Designing a minibinder against predicted aconitase subunit 2 from Desulfoluna

The surface covered by the binder was mostly helical, rich in aromatic and aliphatic side chains, and bordered by loops and strands. It belonged to predicted aconitase subunit 2 from Desulfoluna, and the 66-residue binder lay against it with helices 1 and 3.

Target sequence: MNIKGHTIKDGCVEGEALVLTMPFSFLGDFDLTTGRINDLHDQAGASISGKILVFPSGRGSTTGALIGFYACLFKTGPLGMIVREAEPVIAITAVMNNIPMMDRLDIDPLAVIRTGDWVRLDASNRVVAVEKKMALREAG

Starting binder: MTESEMRVEYIERMVETLEDWLEKDDPKLEEAKNLVKENKEDVEKFKSVQDELMEITVEYFRKYYQ

In silico complex, binder last:
Amino acid sequence: MNIKGHTIKDGCVEGEALVLTMPFSFLGDFDLTTGRINDLHDQAGASISGKILVFPSGRGSTTGALIGFYACLFKTGPLGMIVREAEPVIAITAVMNNIPMMDRLDIDPLAVIRTGDWVRLDASNRVVAVEKKMALREAG
Amino acid sequence: MTESEMRVEYIERMVETLEDWLEKDDPKLEEAKNLVKENKEDVEKFKSVQDELMEITVEYFRKYYQ
């Protein structure tokens, strides 16, 4: 499945998706040293490190941008980010740290991407390719 | 790497980001560079410098990013 959208920060990465259903900030929603989600989301305790992080929006926390920068220095940050619509602070965080990022996809990413799906985030060409891990049915 | 070194790298990266976005003679870019120049040796001002740099950067993003 290929989905078009808008580029916040160019780059092409691919990896396993981690989907959060609530707004995300590097401050308060994540532990900098472990890379794990702090929250009561269905993904509490899951690592964002090396993942394509999918979430509805940032929280606009300017301290979150500093912690996001530290996450990149500590190698605990995400490989890429996909959001419904980026607010300025999370977008600036992606740009400053060269984290490929897209928003405003033609199909809501939270409706079609599930945690564990393999995602190719090609922000340079404005396309998200989703490979569903549980394309059931069949097979044996 | 120390916390102080990481904070210096962060504010330098913010200025570099603004340099990529703004015209070389943009008063907001000059303001950002002066904030760093005047305060980079003052650990106690680091938080306020970071916040002010982010405000400049957000203002640009809201004006020019659709």

Every structure and binding outcome here was computed, and nothing was measured. Each trial made replacements in the working design, meaning the best binder so far, and was compared with it. Residues belong to the binder unless marked as the target's.

1. Consider E9M+Q50H: predicted affinity was raised. On helix 1, methionine kept the glutamate's contact with target F69, offering the ring an uncharged partner. On helix 3, Q50 had only grazed target L66, whereas histidine rested against target T62. Either change could have been responsible, and both entered the working design.

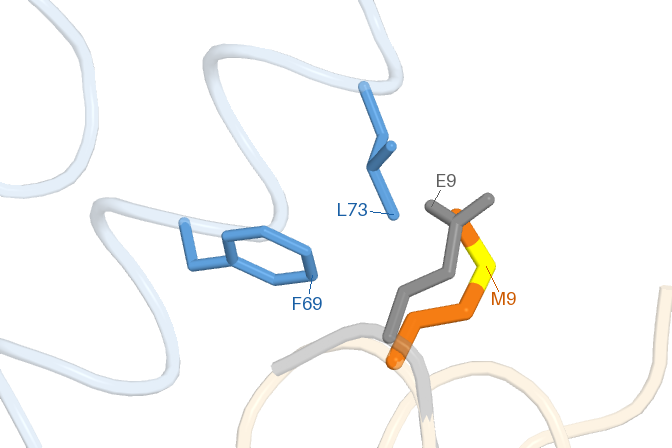
E9M beside target F69 and L73, with the old side chain gray, the new one orange and target residues blue. The close-ups each come from a single predicted structure, whose polar contacts are dashed; the text follows the consensus of the predictions, so the two can differ.

2. Variant M9Q showed essentially no change in predicted affinity. Glutamine lay against target F69 as methionine had, although T17 lost touch with target M96. Position 9 apparently did not require a nonpolar side chain. M9 stayed.

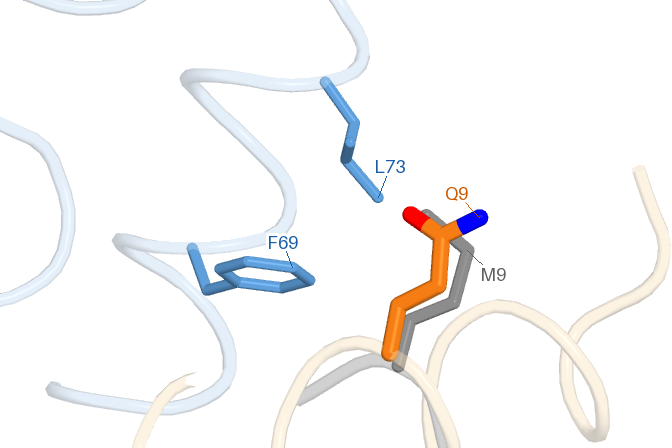
M9Q beside target F69 and L73.

3. With Y10F, the binder was expected to bind less strongly. Both rings reached from helix 1 to target A65, L66, F69 and M96, and H50 and M54 even gained contacts. The tyrosine hydroxyl thus seemed to matter, though the contacts did not reveal why.

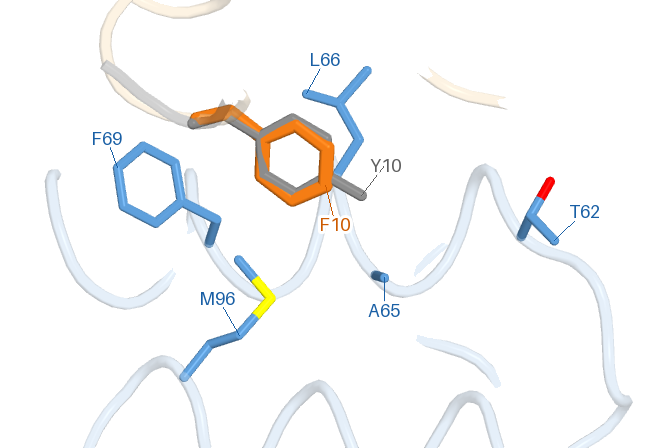
Y10F among target T62, A65, L66, F69 and M96.

4. M14I neither raised nor lowered computed affinity appreciably. The branched isoleucine preserved this helix 1 contact with target M96, and M54 picked up target I92. Either medium-sized nonpolar residue seemed adequate, and M14 remained.

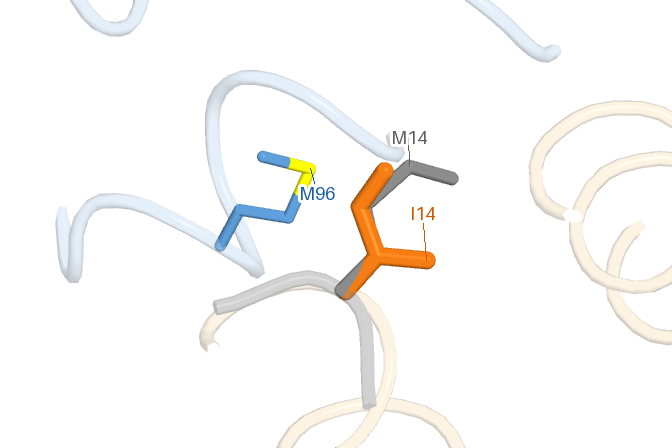
M14I next to target M96.

5. Variant H50N+M54I gave a large loss in predicted affinity. Asparagine exchanged histidine's packing against target T62 for a hydrogen bond to its backbone, while position 54, a turn along helix 3, still touched that threonine. D51 also bonded to it, and T17 left target M96. Extra hydrogen bonds perhaps could not offset a poorer fit, but neither replacement was tested alone.

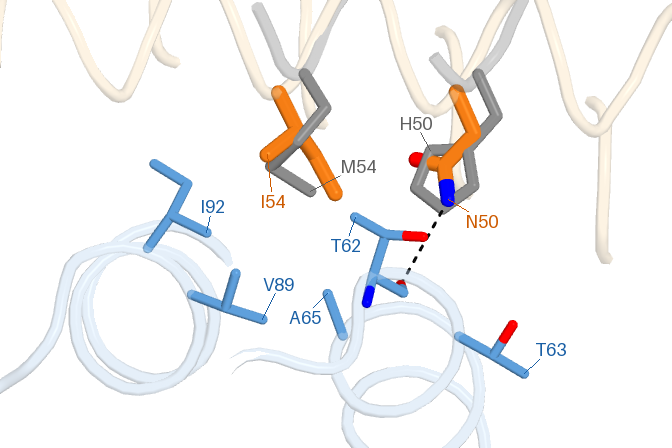
H50N+M54I near target T62, T63, A65 and I92.

6. Carrying Y10W+R13V, the binder was predicted to bind far less strongly. Tryptophan kept the tyrosine's partners. On helix 1, R13 had touched target F69 and M96 and hydrogen-bonded to the latter's backbone; valine retained only the packing against target M96. Lost reach, a bulkier ring at position 10, or both may have been costly.

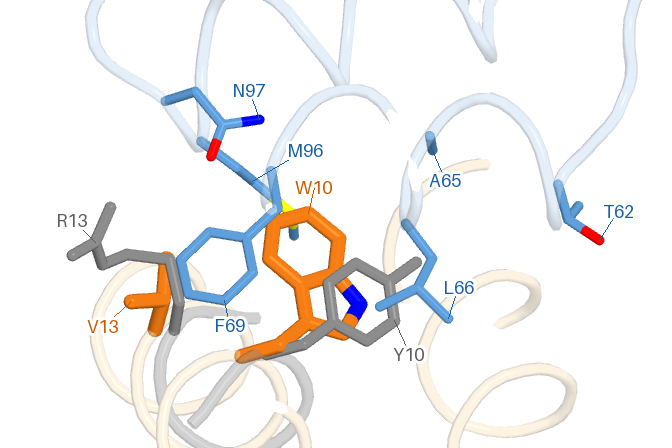
Y10W+R13V facing target A65, L66, F69 and M96.

7. Consider T57A: modelled affinity rose above that of the working design. Alanine on helix 3 still met target I92, while M54 regained that residue and H50 formed a hydrogen bond to target T62. A smaller side chain without a hydroxyl plausibly let the helix settle better against the nonpolar isoleucine. A57 was carried forward.

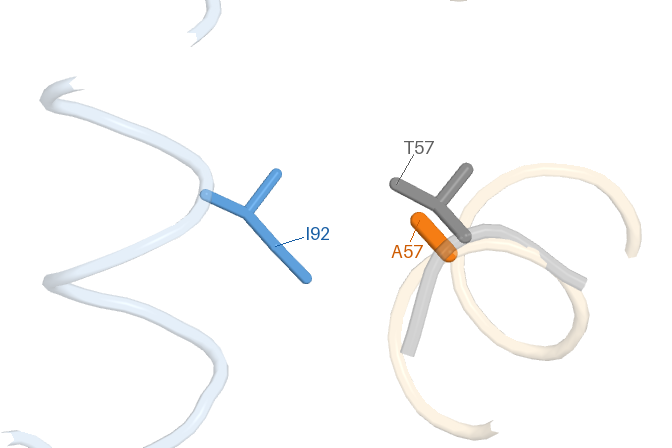
T57A beside target I92.

8. Variant Y10M+W21F brought a large loss in computed affinity. At position 21 on helix 1, phenylalanine kept tryptophan's contact with target V95. Methionine, however, missed target A65, and R13 and H50 lost their hydrogen bonds to the target. A flexible chain may have been a poor substitute for the tyrosine ring, although W21F could also have contributed.

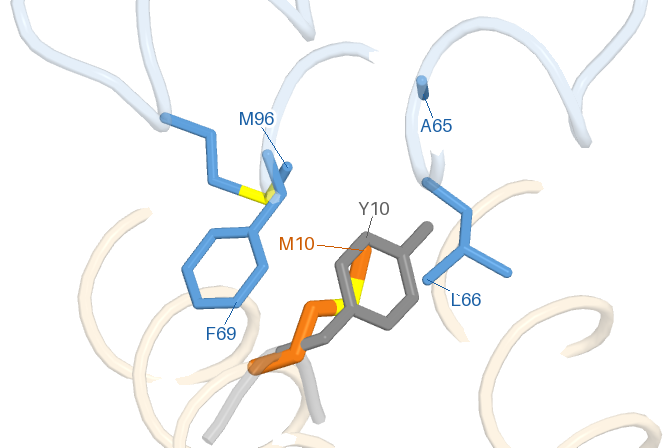
Y10M among target A65, L66, F69 and M96.

9. With Y10F+H50D, binding was expected to be far weaker. Phenylalanine again kept the tyrosine's neighbours, but aspartate gave up both packing and hydrogen bonding with target T62 and merely brushed target L66. Y10F alone had cost less in an earlier working design, suggesting that a short, charged residue at position 50 added to the harm.

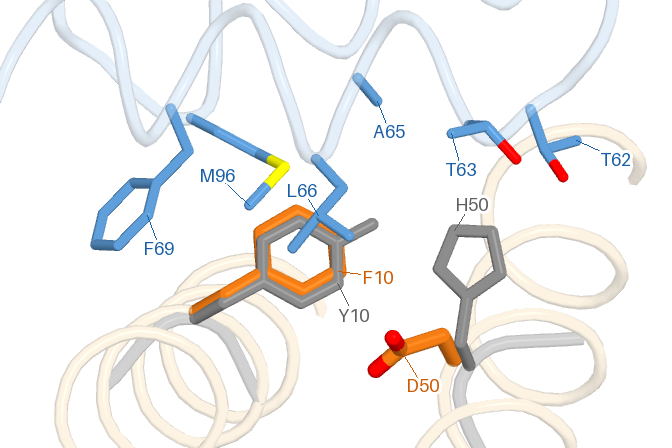
Y10F+H50D near target T62, A65, L66, F69 and M96.

10. F61Y left predicted affinity about level. Either ring on helix 3 lay against target P88 and A91, so the added hydroxyl appeared to be tolerated without finding a useful partner. F61 was retained.

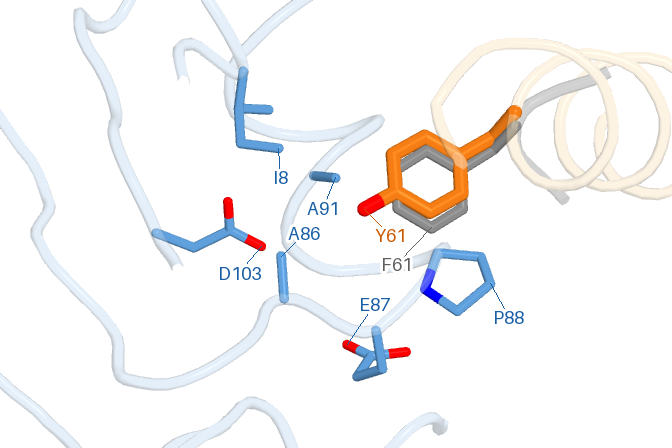
F61Y near target I8, E87, P88 and A91.

11. Variant M14Y produced a large loss in modelled affinity. Tyrosine kept target M96 and also reached target I92, but M6 lost target F74 and H50 lost its hydrogen bond. Since isoleucine had been tolerated here, the ring was probably too bulky to fit without disturbing other contacts.

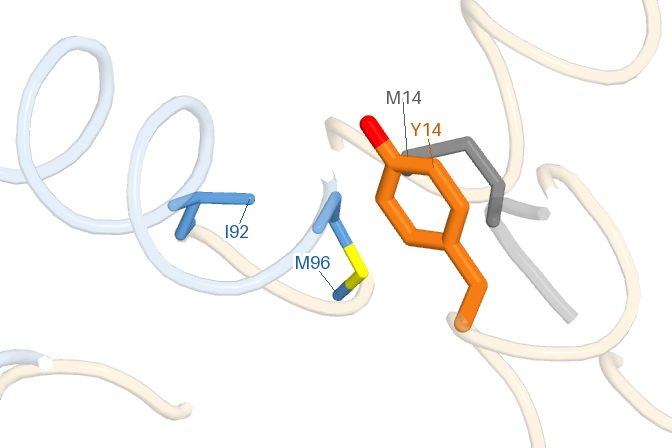
M14Y beside target I92 and M96.

12. After M6I, the binder was predicted to bind less strongly. From helix 1, methionine had spanned target Y70, L73 and F74; isoleucine touched target F69, Y70 and L73. The shorter, branched chain seemed unable to reach target F74, and the H50 hydrogen bond also disappeared.

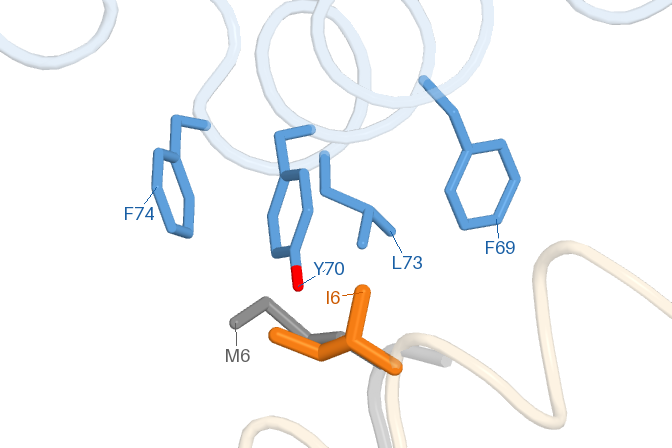
M6I among target F69, Y70, L73 and F74.

13. Consider M54G+F61N: computed affinity was greatly lowered. Glycine surrendered methionine's packing against target T62 and I92. Asparagine left target P88 and A91 for target H6, T7 and I8, hydrogen-bonding to the target's T7 backbone and R104. The whole binder shifted, bringing R62 into a salt bridge with target E85 but near the like charge of target R104. The new polar contacts apparently could not replace the nonpolar ones.

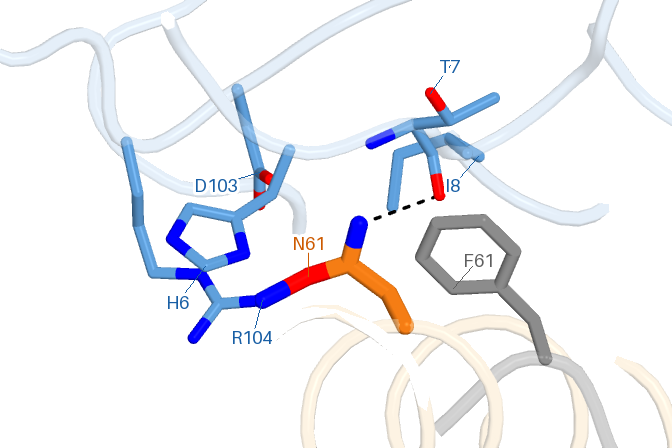
F61N near target H6, T7, I8 and R104, with the old binder laid onto the new pose.

14. Variant F46I showed a loss in predicted affinity. Phenylalanine on helix 3 had leaned on target L66, whereas isoleucine found no lasting partner, and H50 lost its hydrogen bond. The ring's longer reach was probably what suited this position.

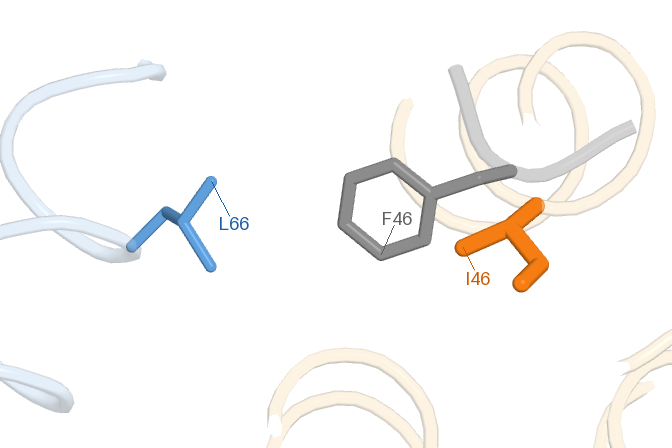
F46I near target L66.

15. With Y10H, the binder was expected to bind far less strongly. Histidine kept target L66, F69 and M96 but missed target A65; F46 also left target L66, and the H50 hydrogen bond vanished. A smaller, more polar ring seemed ill suited to this nonpolar patch.

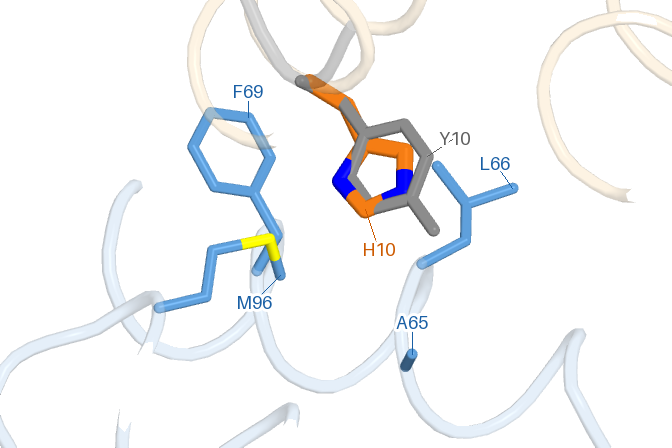
Y10H among target A65, L66, F69 and M96.

16. Y10I+F61I lowered predicted affinity sharply. The replacements removed one ring from the patch around target F69 and another from target P88 and A91. The binder could no longer be placed reliably, so its new contacts, and each replacement's share of the loss, remained unknown.

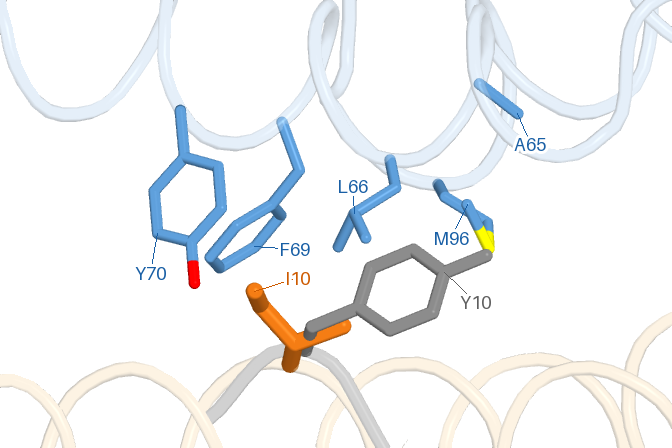
Y10I with target A65, L66, F69, Y70 and M96.

17. Variant T17V gave a gain in predicted affinity. Threonine on helix 1 had touched target M96, and valine added target V95. Swapping a hydroxyl for a methyl group likely suited these nonpolar neighbours. R13 gained a hydrogen bond to the backbone of target V95 and F61 reached target I8, although E3 let go of target Y70. V17 joined the working design.

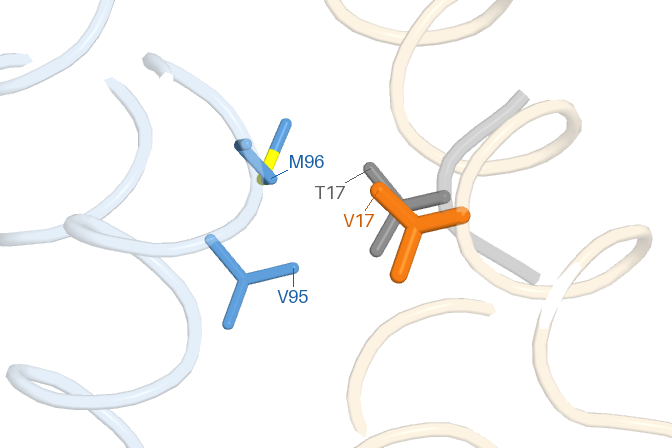
T17V beside target V95 and M96.

18. With M6Y+D51K, modelled binding was weaker. Tyrosine retained methionine's partners, target Y70, L73 and F74. On helix 3, aspartate had only skimmed target T62, and lysine made no persistent contact. E3 and M9 even gained interactions, so the contacts did not explain the loss, and the pair was dropped.

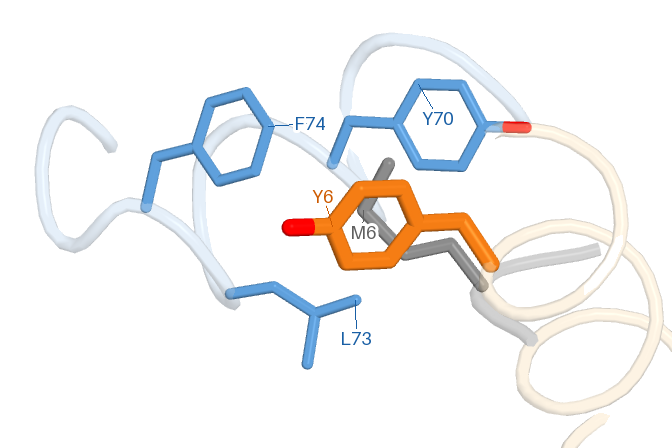
M6Y beside target Y70, L73 and F74.

The best design overall came from trial 17. It carried E9M+T17V+Q50H+T57A and was predicted to bind far better than the starting binder.

Final binder: MTESEMRVMYIERMVEVLEDWLEKDDPKLEEAKNLVKENKEDVEKFKSVHDELMEIAVEYFRKYYQ

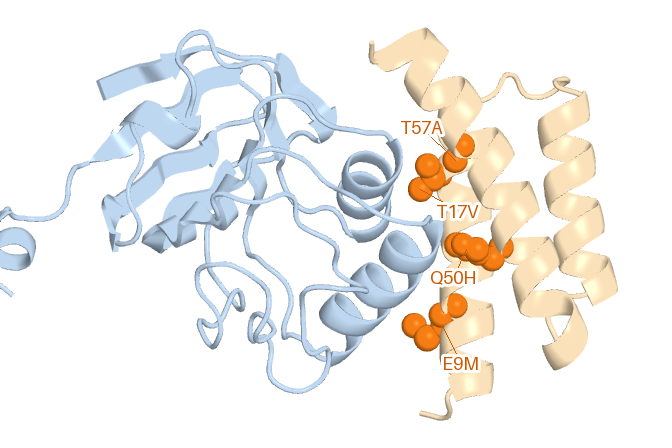
The final complex, with the target pale blue, the binder pale orange and side chains that differ from the start as orange spheres.

On helix 1, the predictions favored tyrosine at position 10, against target A65, L66, F69 and M96; every variant that replaced it fared worse. Around it, they favored a long, flexible methionine at 6, a medium-sized nonpolar residue at 14, and valine at 17 against target V95 and M96. R13, which bonded to the target backbone, and W21 seemed worth keeping, though neither was changed alone. Position 9 accepted methionine or glutamine.

On helix 3, the predictions favored phenylalanine at 46 against target L66, a small alanine at 57 against target I92, and either phenylalanine or tyrosine at 61 over target P88 and A91. H50 and M54 beside target T62 had support only from paired replacements. The changes to avoid, by these predictions, were a bulky ring at 14, shorter branched chains at 6 or 46, and trading close packing for extra polar contacts.